# Binder changes against a probable molybdenum cofactor guanylyltransferase

The target is a probable molybdenum cofactor guanylyltransferase from Desulfovibrionaceae.

Target sequence: MPNQSKITGIILAGGLGTRMGTVKKALLEVGGKTILRRLLDVYTPLFDEVIIAARDTKDFSSYGVPVALDHFQARSSLTGIHAGLKAMNSSHGFFAACDTPFLRPGLVQRLLTKVTPDDDVVIPIKEDGYREPLCAVYSKRCLEMIDAQLRQENFRIVGFFDQVRVREVPVTDLMAGDPELISFFNVNHPEELAQARQMIKRNPKAF

Starting minibinder: RPTRRERRRERRRHRLRFYLRQYLRAVERARQGNGESAFSAEFMGDVLIEALANPEEEDDDDRDDDYDR

Predicted structure:
Amino acid sequence: MPNQSKITGIILAGGLGTRMGTVKKALLEVGGKTILRRLLDVYTPLFDEVIIAARDTKDFSSYGVPVALDHFQARSSLTGIHAGLKAMNSSHGFFAACDTPFLRPGLVQRLLTKVTPDDDVVIPIKEDGYREPLCAVYSKRCLEMIDAQLRQENFRIVGFFDQVRVREVPVTDLMAGDPELISFFNVNHPEELAQARQMIKRNPKAF
Amino acid sequence: RPTRRERRRERRRHRLRFYLRQYLRAVERARQGNGESAFSAEFMGDVLIEALANPEEEDDDDRDDDYDR
């Protein structure tokens, strides 16, 4: 596939799931697989290098891919992105968080086709102007800006975007690979976890 | 500058608008004879109804995410 050999896949696995009774959301099961396993199943065919960004190796080392450790005291998605960018061997990385259990490989493929070497961020943008920074491509050039931002204790993911080249990709351009945009269905609450589990029961061959 | 609470409310509204759009797309696809899909109009309708019935208050520990519009 074009661009795959120059792009590392990073799964952000540092998220808590306190509302759902866990301290590691990545390990919640949806239809007999952990969310992390579901993302790995999408990533492994797409990327030569796959990395899990997490705060410790406990419970992640058995998945058979390297773990990039997030050593920051603060718990933030930005510190996970920092860890992944630091560990990867490619110029660009595709990042997804473990709150999107139904990430579609077709959506990811479409997004990757939009990446040019000069882009620092390639990010879906929805019709109302909201972006998906936890389903996006970041260049290693972002590392310096993110590091400076974290040293100032500014944890807003988009805080450095005005300092780099950002390519916004309308989600309608991604729909050929994911017509219903199911990739953006989030699991953050017990109700959403129940819905995810119910979807798989209703459509087991689709998952 | 909006408060953390105001940002959470706006993110919830955004998610509701997103689900509504996906529901409407599913209805249109069904009208065009596009067969069964994983996220049918029935399923997306249930997602939307549940989201409206159970207002979100954020107490997720990953809360430094500030998604600019």

All structures here are computer models, and every effect on binding is predicted from them rather than measured.

## Trial 1: R to N at position 21, V to H at position 47

With the starting binder as the reference, what do these changes do? Predicted affinity decreases sharply. In the reference, R21 in helix 1 forms a salt bridge with target E127, and V47 in helix 2 rests against target F185 and Q195. The variant cannot be placed reliably, so its contacts are unknown and neither change can be singled out.

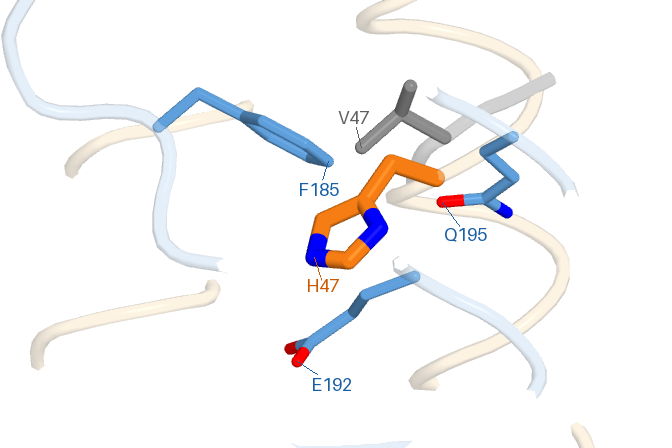
V to H at position 47, with the old side chain gray, the new one orange, and target F185, E192 and Q195 blue. Throughout, dashed lines are the polar contacts of just the one model drawn; some don't hold up in repeat predictions, and the text doesn't count them.

## Trial 2: E to Y at position 10

How does an aromatic ring fare here in helix 1? Predicted binding is essentially unchanged, and the reference stays. A hydrogen bond to target Y130 gives way to packing against the same residue, apparently an even trade.

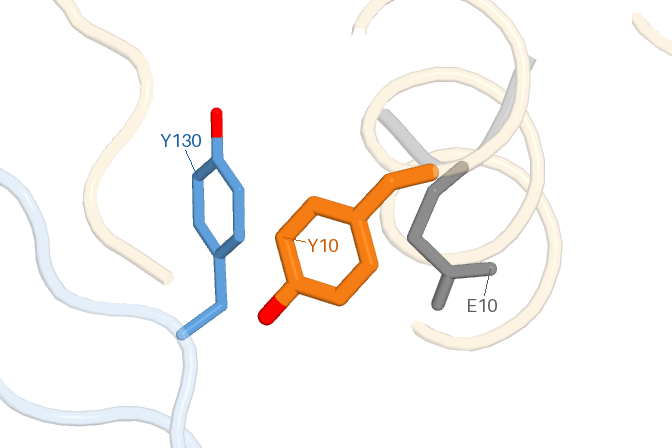
E to Y at position 10, beside target Y130.

## Trial 3: E to A at position 10

What if the side chain shrinks to a methyl group? The predicted effect is neutral, so E10 remains. A10 only grazes target Y130, which suggests that the original hydrogen bond contributes little.

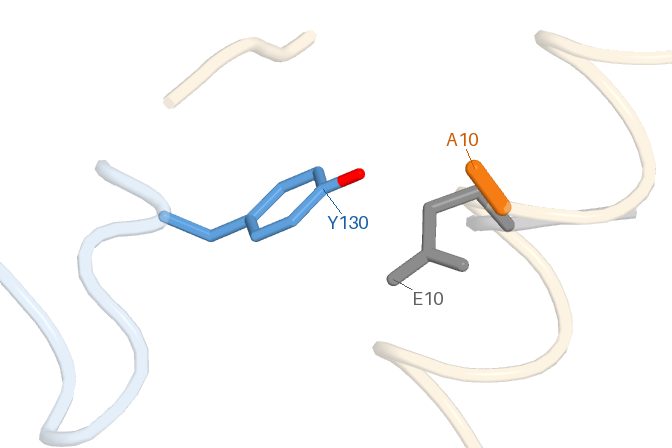
E to A at position 10, near target Y130.

## Trial 4: E to F at position 10, H to D at position 14

Where does this pair rank? It ranks lower than the reference and is dropped. F10 lies against target Y130, much as Y10 does. H14 hydrogen-bonds to target K126 and D128, whereas D14 forms a salt bridge with K126 but brings its negative charge close to D128. Since position 10 tolerates other residues, that repulsion is a plausible cause, though it is not tested alone.

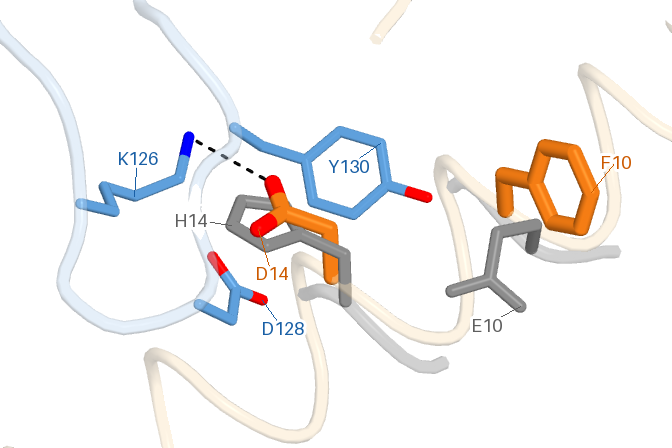
H to D at position 14 and E to F at position 10, with target K126, D128 and Y130.

## Trial 5: R to V at position 25, D to N at position 66

What follows from removing these two charges? Predicted binding is reduced, and the reference stands. R25 pairs with target E127 and leans on target M175, while D66 only skirts target R156 and I157. Valine cannot make that salt bridge, but the variant's placement is too uncertain to confirm an explanation.

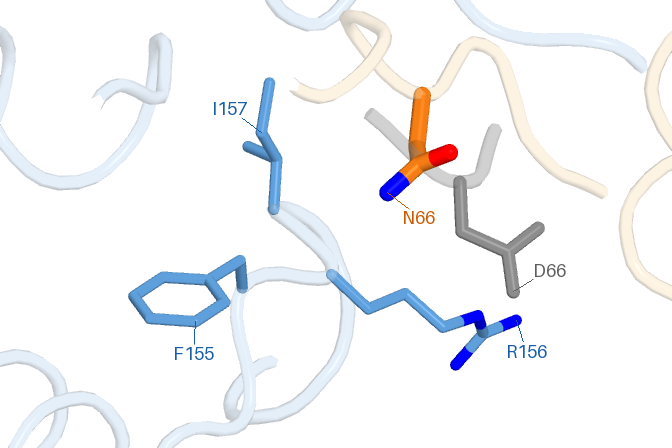
D to N at position 66, near target F155, R156 and I157.

## Trial 6: N to R at position 54, D to M at position 61

How do these changes in the binder's loop fare? Predicted affinity increases, and the variant becomes the reference. N54 hardly reaches target E191, but R54 forms salt bridges with target E191 and E192 and lies against H189. Position 61 exchanges a hydrogen bond to target T18 for packing against target R19. A long, positive side chain plausibly suits the acidic pair, although either change could supply the gain.

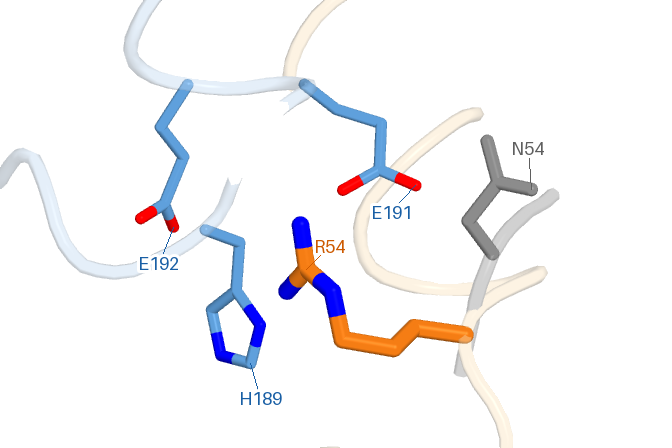
N to R at position 54, with target H189, E191 and E192.

## Trial 7: F to A at position 39

What happens when helix 2 loses this ring? The predicted effect is positive, and A39 joins the reference. F39 contacts target E180, I182, F185 and M199, while A39 only brushes M199 and N203. Elsewhere, binder R29 gains contact with target P179, and binder S40 with target E180, though some other contacts disappear. Removing bulk may let the helices settle more favorably.

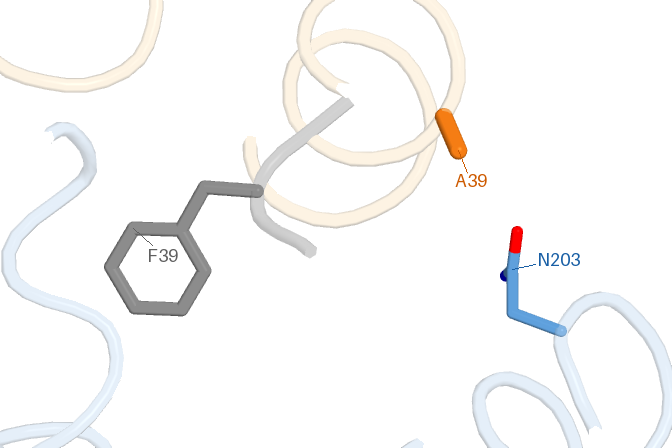
F to A at position 39, near target N203, with the old binder superimposed on the new pose.

## Trial 8: S to I at position 40, M to D at position 61

How does a larger residue at 40 fare alongside a return to aspartate at 61? Predicted binding is improved, and both changes enter the reference. I40 retains serine's contact with target E180 and adds target F207, a natural partner for a hydrophobic side chain. D61 hydrogen-bonds to target N188, which M61 scarcely meets. The two contributions cannot be separated.

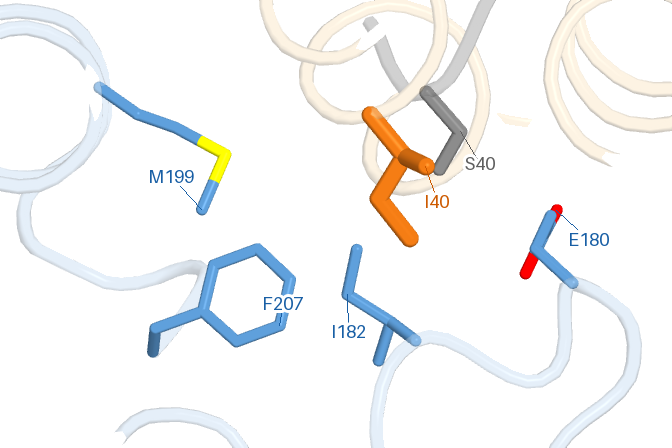
S to I at position 40, among target E180, I182, M199 and F207.

## Trial 9: S to K at position 37

What does lysine do at this helix 2 site? Predicted affinity decreases, so S37 stays. Serine hydrogen-bonds to target E180, but lysine finds no lasting partner despite its complementary charge. Nearby binder residues E36, A39 and I40 also lose contacts. A short polar side chain seems to fit the geometry better.

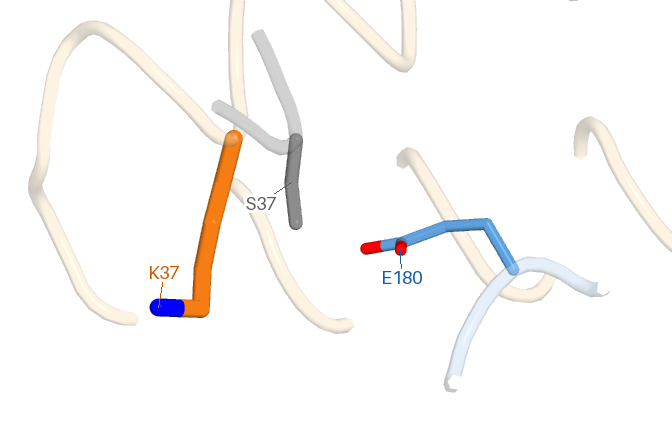
S to K at position 37, near target E180.

## Trial 10: R to K at position 21, R to I at position 29

What comes of replacing these two arginines? The variant ranks about level with the reference and is not kept. K21 preserves the salt bridge to target E127. I29 loses arginine's salt bridge to target E180 but touches both that residue and P179, which may compensate.

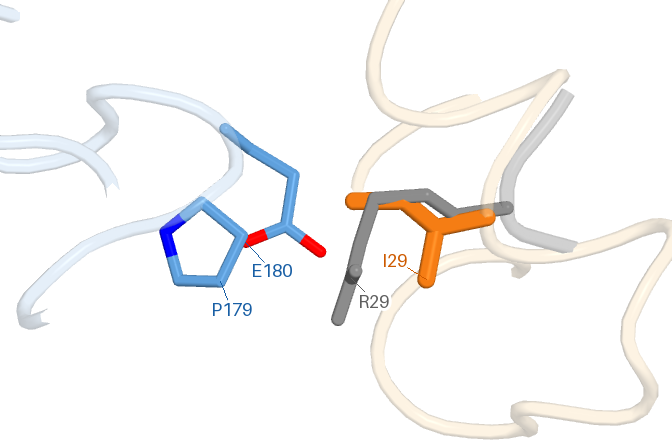
R to I at position 29, beside target P179 and E180.

## Trial 11: E to W at position 10, V to P at position 47

How does the binder respond to this change in each helix? The predicted effect is strongly negative, and neither is retained. Like E10 in the current reference, W10 makes little contact with target Y130. P47 keeps valine's contact with target Q195 but loses F185. Proline also lacks the backbone hydrogen that a helix uses, making it the likelier cause, though the pairing leaves this unproven.

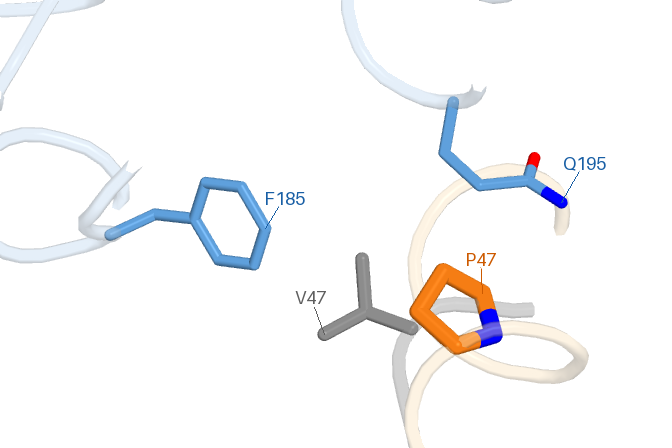
V to P at position 47, with target F185 and Q195.

## Trial 12: D to W at position 66

What does a large aromatic residue do in the loop? Predicted binding is about the same, so D66 stays. Aspartate rests against target I157, while tryptophan reaches target L134 and makes a backbone hydrogen bond with I157. These contacts do not explain the lack of a gain.

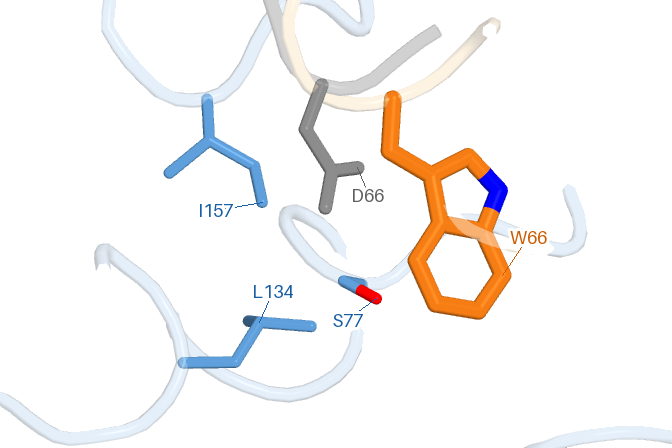
D to W at position 66, with target S77, L134 and I157.

## Trial 13: F to M at position 43

How does a flexible side chain compare with this ring? Predicted affinity holds roughly steady, and F43 remains. It sits among target F102, I182, F185, Q195, A196 and M199, and methionine reaches all of these except I182. This largely hydrophobic pocket appears to accept either shape.

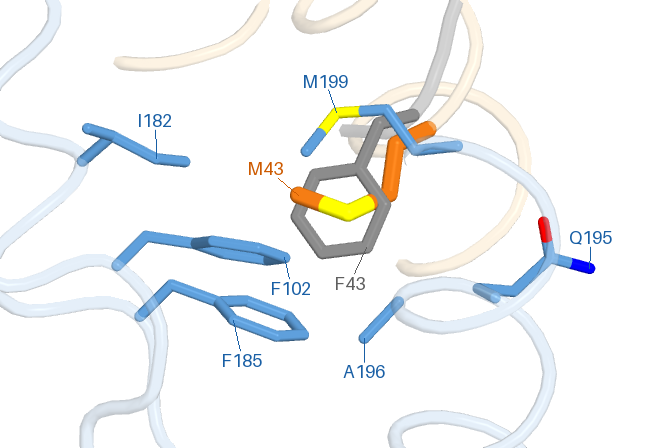
F to M at position 43, among target F102, I182, F185, Q195, A196 and M199.

## Trial 14: R to P at position 11, D to E at position 59

Where does this combination rank? It ranks lower, leaving the reference in place. P11 largely loses arginine's contact with target Y130, and E59 loses aspartate's hydrogen bond to target H189. Binder D60 and D61 lose hydrogen bonds too. Strain in helix 1, a displaced loop or both could be responsible.

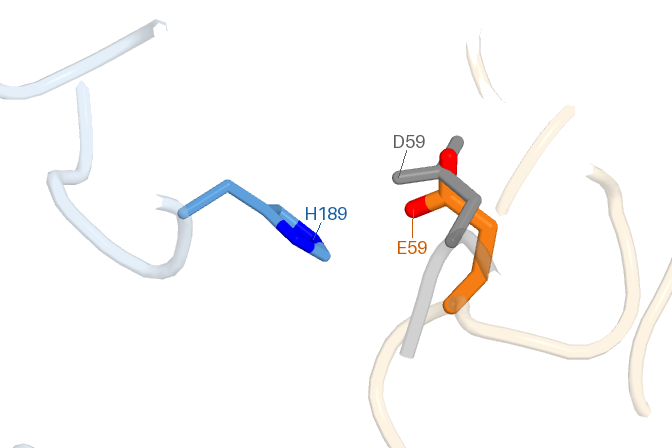
D to E at position 59, near target H189.

## Trial 15: F to W at position 43

What if the ring at 43 grows? The predicted effect is neutral, and the reference keeps F43. Tryptophan retains phenylalanine's partners and adds target V187 and F207, but binder E36, E42 and D46 lose contacts. Those losses may offset the fuller pocket.

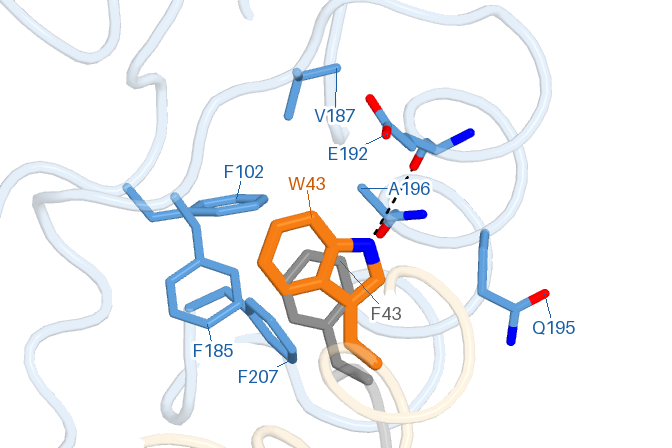
F to W at position 43, with target residues including F102, F185, V187 and F207.

## Trial 16: F to N at position 18, R to N at position 54

What does asparagine do at both sites? Predicted binding is greatly reduced, and the pair is discarded. F18 nestles against target K126, L181 and F184, whereas N18 only grazes K126. N54 gives up arginine's contact with target H189 and its salt bridge to E191. Both losses could matter, in unknown proportions.

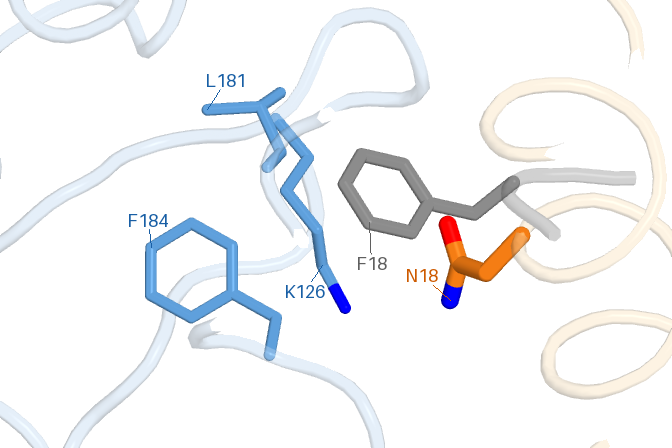
F to N at position 18, with target K126, L181 and F184.

## The resulting binder

The best design is the reference from trial 8, which ranks far higher than the start. It carries F to A at position 39, S to I at position 40 and N to R at position 54, with position 61 back at its original D.

Final sequence: RPTRRERRRERRRHRLRFYLRQYLRAVERARQGNGESAAIAEFMGDVLIEALARPEEEDDDDRDDDYDR

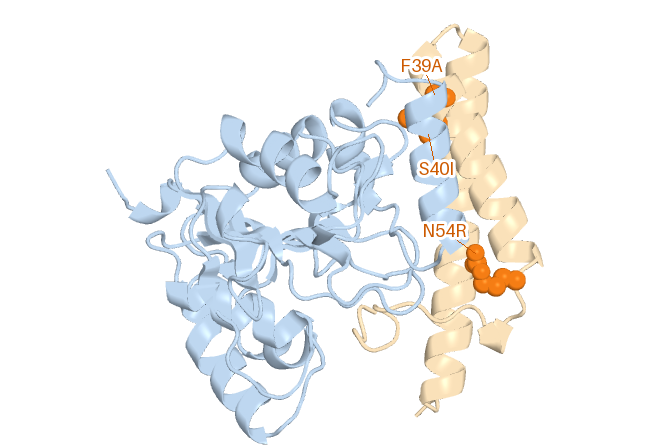
The final complex, with the target pale blue, the binder pale orange and side chains that differ from the start as orange spheres.

## What this target wants from a binder

The predictions favor hydrophobic contacts from both helices, bordered by polar ones. In helix 1, F18 covers target L181 and F184, H14 hydrogen-bonds to target K126 and D128, and a positive residue at 21 pairs with target E127. Position 10 accepts E, Y or A.

In helix 2, the models favor a large hydrophobic residue at 43, where F, M and W rank alike, and alanine over phenylalanine at 39. The best design also places the short, polar S37 by target E180, I40 against target F207 and V47 against target F185. In the loop, positive R54 meets target E191, while D59 and D61 hydrogen-bond to target H189 and N188, respectively.

The predictions argue against lysine at 37. Less directly, because these changes come in pairs, they also disfavor proline within the helices, an acid at 14 beside target D128, a small polar residue at 18, and loss of positive charge at 21, 25 or 54. Extra contacts alone do not ensure higher predicted affinity.